The target is the EIIB subunit of a glucose PTS transporter from Actinomycetes, part of a system that phosphorylates sugar during uptake. The site covers parts of several helices and strands and the loops beside them, and the binder is an antibody Fv.

Target sequence: MSKAQQIVDGLGGAENLLDLEACITRLRTEVRHSDAVDVAALKACGAHGVLVSGNVVQVVVGPEADTLAEDIKELL

Starting design: VH: EVQLQQSGPELVKPGASVKISCKASGYTFTSHFMNWVKQSHGKSLEWIGNIYPRKDVASYNQKFKGKATLTVDKSSTTAYMELRSLTSEDSAVYYCTRALRNDIALAYWGQGTTLTVSS VL: DIVMTQSHKFMSTSVGDRVSITCKASQDVRSHLAWYQQKPGQSPKLLIYSASTRATGVPDRFTGSGSGTDFTFTISSVQAEDLAVYYCQQGLSRTLTFGGGTKLEIK

The predicted pose of the binder on its target:
């Protein structure tokens, strides 16, 4: 399973993702249900940090953020 | 192919509870929310809530909090909705439904379960 | 909750006519808008999602347009089998909401 797919699953699946953009070292996402987000799974697949603020979920992935965002969009 | 098979029609008395099942097949059950929708006779569709089987997390339309309880059994790939304290206003057809993989458009529907609450 | 309004509960038409059904959202829903067809005794069937994308297997005569708050569903040449109720639905908010439905009657 790719890192991109692992991140999608940890965010609650494709159905849970309303918006996604890369911001330097972060994936900034908007999710439908923040309680469906699996922070432990995101960290296990290599996220350096996960910030949940309401329905905005930011996943710190490092310098590959742009590439991961593109890969994730292909999965959607 | 994605299939959602619901339990059969129910005729119940006011004050009782009922548990409707939705057996899912043809996809990875834990990877998709299962949604529930009510359709009263002559009325529009109302979203009741959904449940994400991977985390066993349910969310409810405020109108149905306290009325509906959503659960899953991952081993049997079956979703359940329990309706309690039934009144005649709960008489309706109830659907389980699943969205498209990449959208919140409800593409897959069960056949519906007719609930009749009769005194 | 986002209220979805279909201003016409009934519309009457003839085979071969073009018909448009409107749906207005009480708040901006971007393009998170779906259209469903429900024939008597059947489950709803998804026709259009993301405001304008036809679901697999849906005939070309069914189209959707709009964004934000104002949406239109069009049947370019009505067929006898299009007798149904049509619902819009927004999928942006946590609580999904449907329009009241428009029943298409065919003379």
């Amino acid at each position: 399973m790719s890192k991109a797919q692992q991140i999608v699953d940890g965010l609650g699946g494709a159905e849970n993702l309303l918006d996604l953009e890369a911001c330097i070292t972060r994936l900034r996402t908007e999710v439908r249900h923040s309680d469906a987000v699996d922070v432990a799974a995101l960290k296990a697949c290599g996220a350096h940090g996960v910030l949940v603020s309401g329905n905005v979920v930011q996943v710190v992935v490092g310098p590959e953020a742009d590439t991961l965002a593109e890969d994730i969009k292909e999965l959607l | 192919e994605v299939q959602l098979q619901q339990s059969g029609p129910e005729l119940v008395k006011p004050g009782a509870s009922v548990k409707i099942s939705c057996k899912a097949s043809g996809y990875t059950f834990t990877s998709h929310f299962m949604n529930w929708v009510k359709q009263s006779h002559g009325k529009s569709l109302e979203w009741i809530g959904n449940i994400y089987p991977r985390k066993d997390v349910a969310s409810y339309n405020q109108k149905f909090k306290g009325k509906a309880t959503l659960t899953v059994d991952k081993s049997s790939t079956t979703a359940y909705m329990e309706l309690r304290s039934l009144t005649s206003e709960d008489s309706a057809v109830y659907y389980c439904t699943r969205a498209l993989r990449n959208d919140i458009a409800l593409a897959y529907w069960g056949q519906g379960t007719t609930l009749t609450v009769s005194s | 909750d986002i209220v979805m309004t279909q201003s016409h509960k009934f519309m009457s038409t003839s085979v071969g006519d073009r018909v448009s059904i409107t749906c207005k959202a009480s708040q901006d829903v971007r393009s998170h808008l779906a259209w469903y067809q429900q024939k008597p005794g059947q489950s709803p069937k998804l026709l259009i999602y993301s405001a304008s994308t036809r679901a697999t297997g849906v005939p070309d005569r069914f189209t959707g347009s709009g964004s934000g708050t104002d949406f239109t569903f069009t049947i370019s040449s009505v067929q006898a089998e299009d007798l149904a109720v049509y619902y819009c639905q927004q999928g942006l908010s946590r609580t999904l909401t449907f329009g009241g439905g428009t029943k298409l009657e065919i003379k």

Numbering is sequential along each chain. Binder residues are marked heavy or light, and the others belong to the target. All structures and binding effects here come from computation, not measurement.

## Design 1: heavy R54H/R101L

Heavy R54 in CDR-H2 forms a salt bridge with D38, and heavy R101 in CDR-H3 makes a backbone-to-backbone hydrogen bond with E15. If these substitutions are made, the binder is predicted to bind far worse than the starting design, which stays the best. No reliable pose emerges. Removing two positive charges near an acidic surface may hurt, but their effects can't be separated.

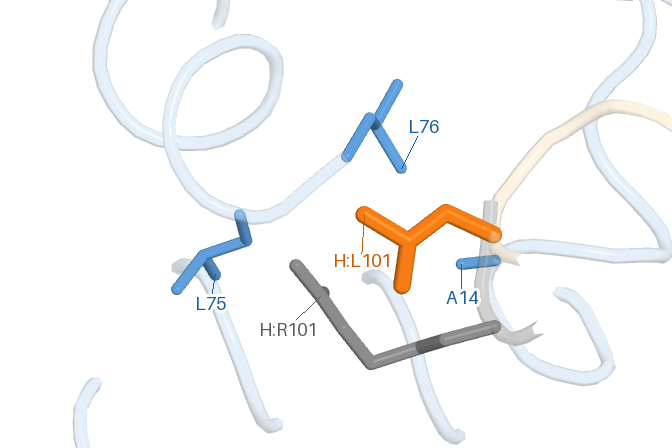
Heavy R101L near A14, L75 and L76, with the old side chain gray, the new one orange and target residues blue. Here and below, any dashes link polar atoms that lie close in one sampled model; the description keeps to bonds found in a majority of the models.

## Design 2: heavy A99G/N102I/I104K

In CDR-H3, heavy A99 grazes E15, heavy N102 rests on L76, and heavy I104 packs against E15 and R32. For this variant, predicted affinity declines, so the starting design stays. Its placement is uncertain, though a lysine near R32 could be repelled, and glycine may loosen the loop.

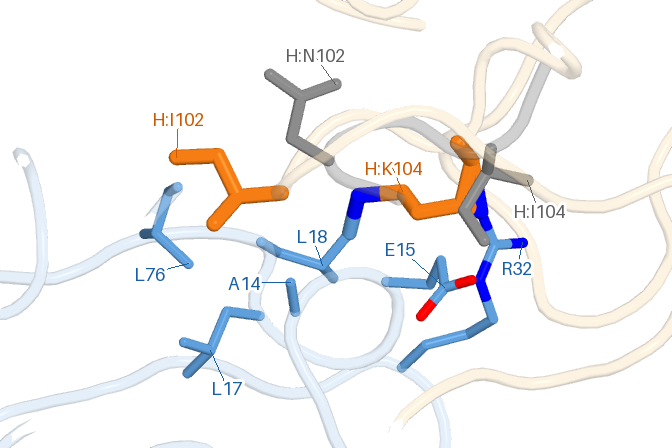
Heavy I104K and N102I with E15, L18, R32 and L76.

## Design 3: heavy N50S, light L96M

Heavy N50 in CDR-H2 hydrogen-bonds to H33, while light L96 in CDR-L3 just brushes R32. For modelled binding, the pair is about neutral and isn't kept. The serine scarcely reaches H33, and the methionine finds no stable contact. Light L92 and R94 lose hydrogen bonds, but heavy S59 now packs on H33, which may partly compensate.

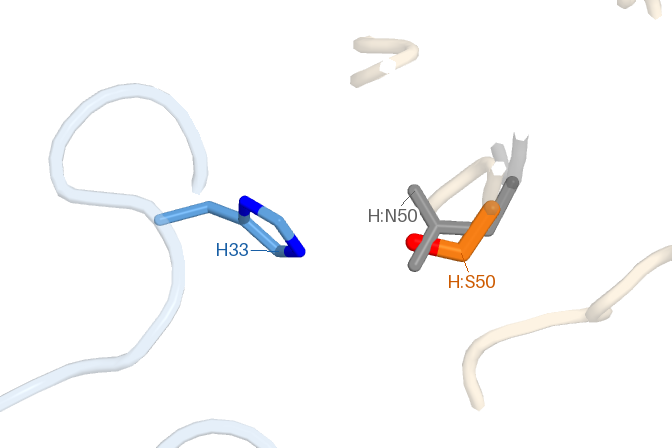
Heavy N50S beside H33.

## Design 4: heavy R54F/R101K

These substitutions again replace the arginines that bond to D38 and the E15 backbone. With them, the binder is expected to bind better, making this the best design so far.

Heavy F54 lies against D9, D38 and A41, while heavy K101 only skims E15. Heavy S31 gains a hydrogen bond to D9 and heavy K55 one to the D35 backbone, although heavy N50 loses its bond to H33. The salt bridge is evidently dispensable. A broad ring may seat CDR-H2 better, and lysine preserves the charge at heavy 101, but neither is tested alone.

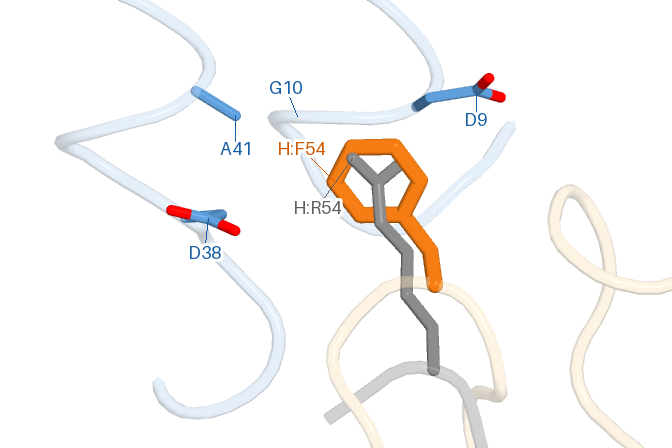
Heavy R54F among D9, G10, D38 and A41.

## Design 5: heavy N50I/Y52R

Heavy N50 now hardly touches H33. Heavy Y52, also in CDR-H2, packs on G12 and G13 and hydrogen-bonds to the backbone of D9 and G13. For this variant, computed affinity falls sharply, and design 4 stands. There is no dependable pose. Glycines leave the backbone exposed to a flat ring, a fit that flexible arginine may not reproduce.

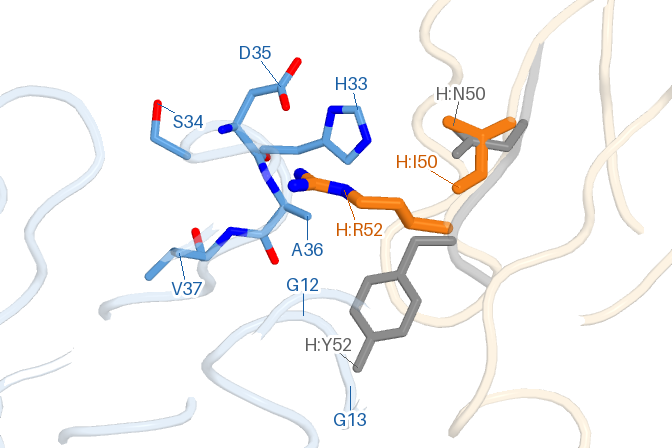
Heavy Y52R/N50I overlaid on the earlier design's pose, near G12, G13, H33 and A36.

## Design 6: heavy F33M/F54I/S59H

Heavy F33 in CDR-H1 packs on E15, N16 and H33 and bonds to E15 through its backbone. Heavy F54 covers D9, D38 and A41, and heavy S59 in CDR-H2 grazes H33 and D35. For predicted binding, the combination is detrimental, so design 4 remains. The complex can't be modelled reliably, but losing two aromatic faces is a plausible cause.

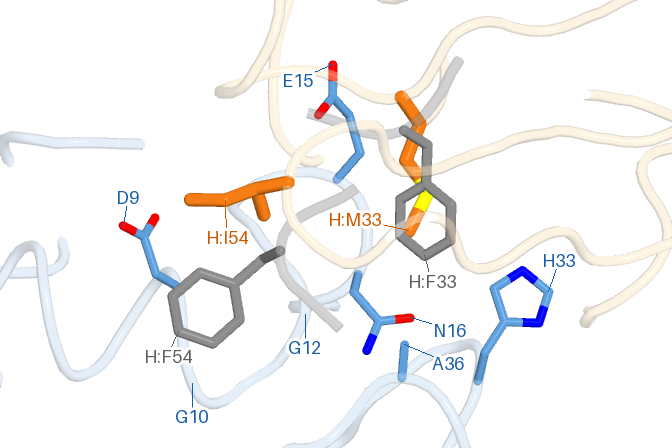
Heavy F33M/F54I with D9, E15, N16 and H33.

## Design 7: heavy S59Q/N102R

Heavy S59 sits just within reach of H33 and D35, and heavy N102 now makes a backbone hydrogen bond with R32. If both are substituted this way, the binder should bind better according to the prediction, and this becomes the best design so far.

Heavy Q59 packs on H33, while heavy R102 hydrogen-bonds to the backbone of L17 and L18 and rests on L76. Heavy F54 also picks up G10, though heavy V57 leaves D35. The extra reach of either side chain could explain the gain.

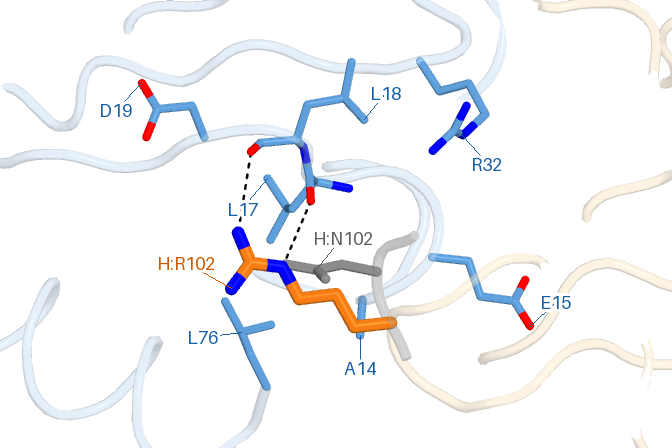
Heavy N102R with L17, L18, R32 and L76.

## Design 8: heavy Y52F/R102V

Heavy Y52 bonds to the D9 and G13 backbone, and heavy R102 to that of L17 and L18. For this variant, modelled affinity drops steeply, leaving design 7 in place. No trustworthy pose is found. Phenylalanine keeps the ring, but neither new side chain can hydrogen-bond, which may cost the binder both anchors.

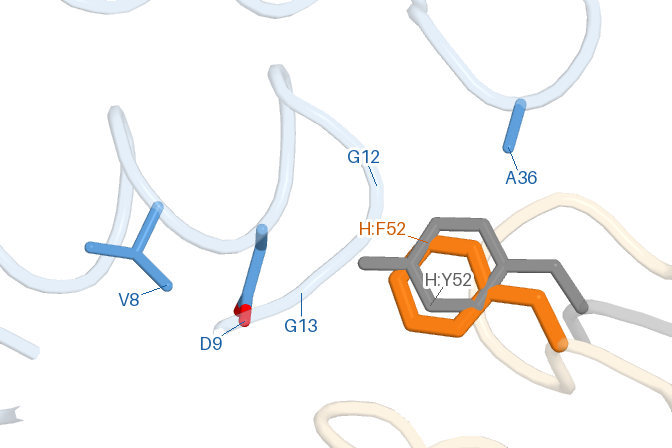
Heavy Y52F next to D9, G12 and G13.

## Design 9: heavy Y52I/F54E

Heavy Y52 lies over G12 and G13, and heavy F54 over D9, G10, D38 and A41. For computed binding, these substitutions are strongly detrimental, and design 7 stays. The pose is unresolved. Both rings are gone, and a glutamate between two target aspartates would probably be repelled.

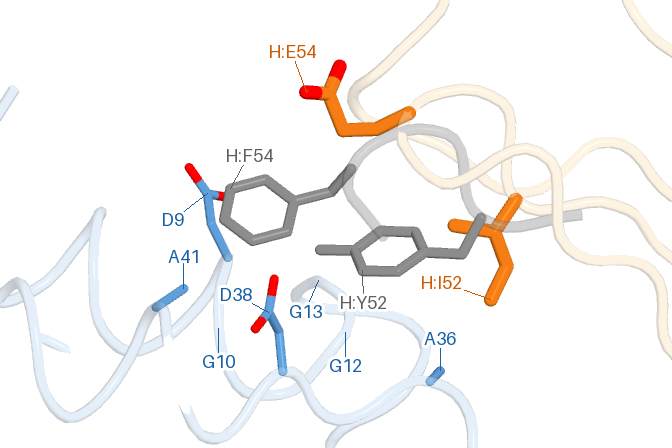
Heavy Y52I/F54E with D9, G12, G13 and D38.

## Design 10: heavy Y52R/R102N

This design replaces heavy Y52 at the glycines and returns heavy R102, which reaches L17, L18 and L76, to asparagine. With these changes, the binder is predicted to bind much worse than design 7, which is retained. No convincing pose appears. Design 4 tolerates that asparagine, so the tyrosine is the likelier loss.

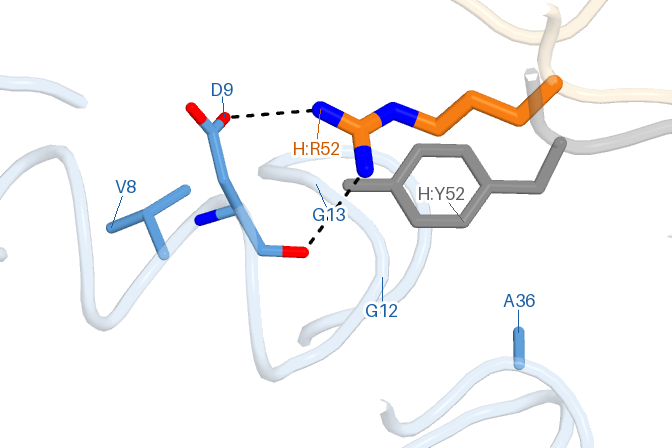
Heavy Y52R near D9, G12, G13 and A36.

## Design 11: light R94Y

Light R94 in CDR-L3 began with a salt bridge to D35 but now only packs on H33. For the R94Y variant, predicted affinity improves, giving a new best design so far.

The tyrosine hydrogen-bonds to E15 and packs on both R32 and H33, although heavy F33 loses its H33 contact and its bond to E15. As the only substitution, it earns the credit. A polar aromatic probably suits R32 and H33 better than another positive charge does.

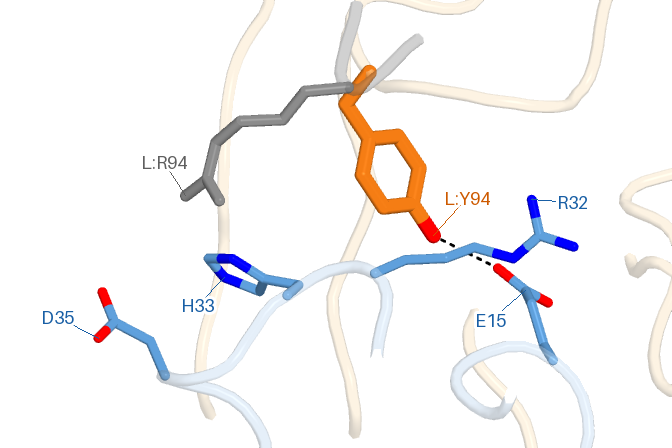
Light R94Y with E15, R32, H33 and D35.

## Design 12: heavy Y52L/I104L

Heavy Y52 holds its backbone bonds and packs on G12, G13 and A36, while heavy I104 contacts E15 and R32. For expected binding, the two leucines are highly detrimental, so design 11 stays. The model gives no firm pose. The change at heavy 104 is chemically mild, which again points toward the tyrosine.

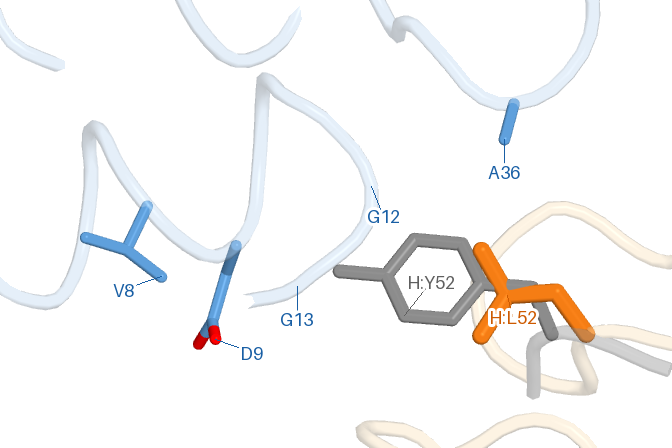
Heavy Y52L beside D9, G12, G13 and A36.

## Design 13: heavy K55N/A105G

Heavy K55 in CDR-H2 lies along A36, V37 and D38 and hydrogen-bonds to the D35 and V37 backbone. Heavy A105 in CDR-H3 has no lasting target contact. If these substitutions are made, modelled binding is far weaker, and design 11 remains. Without a reliable pose the cause is uncertain: asparagine lacks lysine's reach and charge, but glycine could also unsettle CDR-H3.

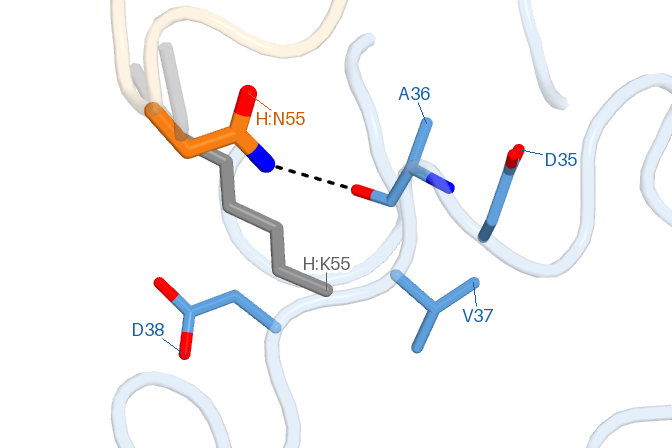
Heavy K55N with D35, A36, V37 and D38.

## Design 14: heavy D103G, light H32F/L96Y

Heavy D103 in CDR-H3 grazes R32, light H32 in CDR-L1 brushes L18 and R32, and light L96 makes no consistent contact. For this variant, computed affinity improves, and it becomes the best design so far.

Light F32 packs on L18, light Y96 hydrogen-bonds to E15 and R32 and packs on R32, and heavy G103 just touches E15. Heavy N35 gains a bond to E15, while light G91 and L92 lose theirs to R32. The new rings plausibly fill underused space, and removing an aspartate near E15 may help, but the credit can't be divided.

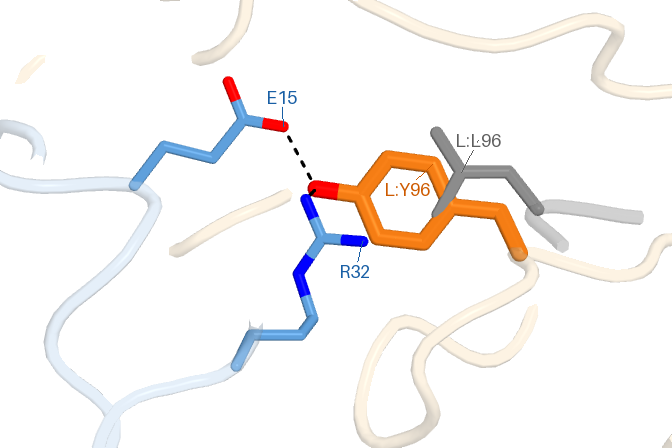
Light L96Y with E15 and R32.

## Design 15: light R30L

Light R30 in CDR-L1 forms a salt bridge with E30. For predicted binding, R30L is detrimental, so design 14 stays. The leucine finds no steady partner, and a backbone bond to R32 shifts from light Y94 to light G91. With nothing else substituted, the lost charge pair is the likely reason.

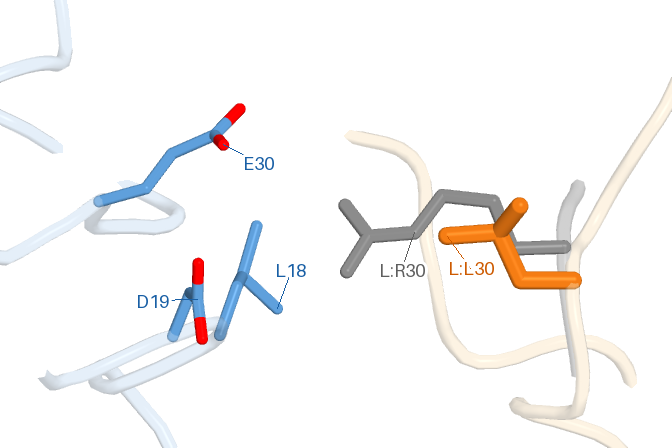
Light R30L near L18, D19 and E30.

## Design 16: heavy F33S/I104P

Heavy F33 packs on E15, N16, H33 and A36, and heavy I104 on E15. With these substitutions, the binder is expected to bind far worse, and design 14 stands.

The serine barely reaches E15, and the proline has no stable contact. Heavy Y52 loses both bonds to the target backbone, and heavy S31 its bond to D9. New interactions, including a salt bridge from heavy K55 to D38, don't make up the loss. Stripping the packing around E15 probably lets the neighbouring loops shift.

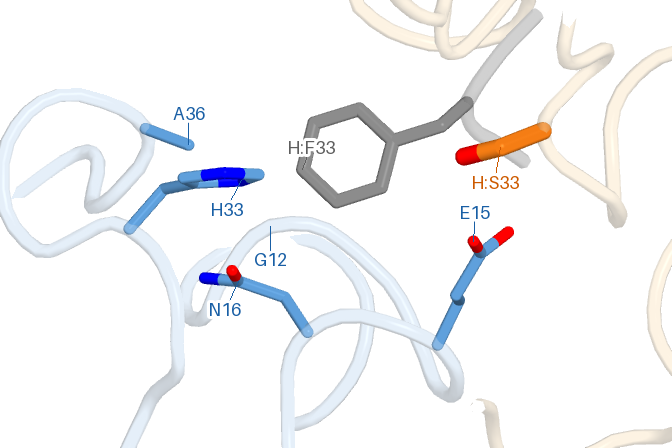
Heavy F33S with E15, N16, H33 and A36.

## Design 17: heavy N50E/A99D, light Y94M

Heavy N50 lightly touches E15, R32 and H33, and heavy A99 packs on E15. Light Y94 packs on H33 and bonds to R32 through its backbone. For this variant, predicted affinity declines sharply, and it isn't kept. No credible pose results. Two new carboxylates beside E15 would likely be repelled, and losing the ring on H33 may add to the damage.

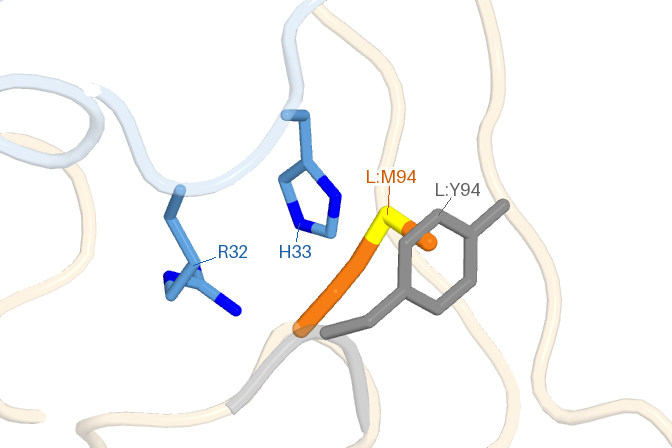
Light Y94M overlaid on the earlier design's pose, beside R32 and H33.

## The final design and what the target wants

The best overall is design 14, carrying heavy R54F/S59Q/R101K/N102R/D103G and light H32F/R94Y/L96Y. It is predicted to bind far better than the start, with a confidently modelled interface.

Final design: VH: EVQLQQSGPELVKPGASVKISCKASGYTFTSHFMNWVKQSHGKSLEWIGNIYPFKDVAQYNQKFKGKATLTVDKSSTTAYMELRSLTSEDSAVYYCTRALKRGIALAYWGQGTTLTVSS VL: DIVMTQSHKFMSTSVGDRVSITCKASQDVRSFLAWYQQKPGQSPKLLIYSASTRATGVPDRFTGSGSGTDFTFTISSVQAEDLAVYYCQQGLSYTYTFGGGTKLEIK

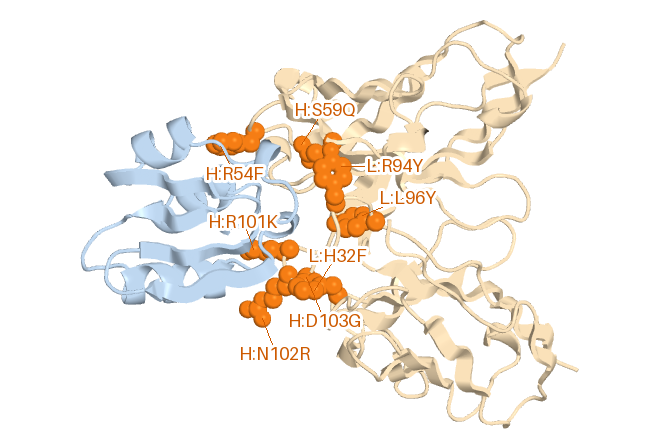
The final complex, with the target pale blue, the binder pale orange and side chains that differ from the start as orange spheres.

The predictions favor aromatic rings backed by hydrogen bonds. On the heavy chain, that means Y52 against the backbone from D9 to G13, F54 over D9, D38 and A41, and F33 across E15, N16 and H33. On the light chain, they favor Y94 and Y96 around E15, R32 and H33, and F32 on L18.

Long polar side chains complete the interface: light R30 paired with E30, heavy K55 along D35 to D38, heavy Q59 on H33, and heavy K101 and R102 against L76. Only light R30 and Y94 are supported by single substitutions, so the other preferences are inferred from combinations.

The predictions argue against replacing heavy Y52, since every design that does so fares far worse, even with phenylalanine. They also disfavor shrinking heavy F33 or K55, removing the charge at light 30, and placing acidic side chains beside E15 or between D9 and D38.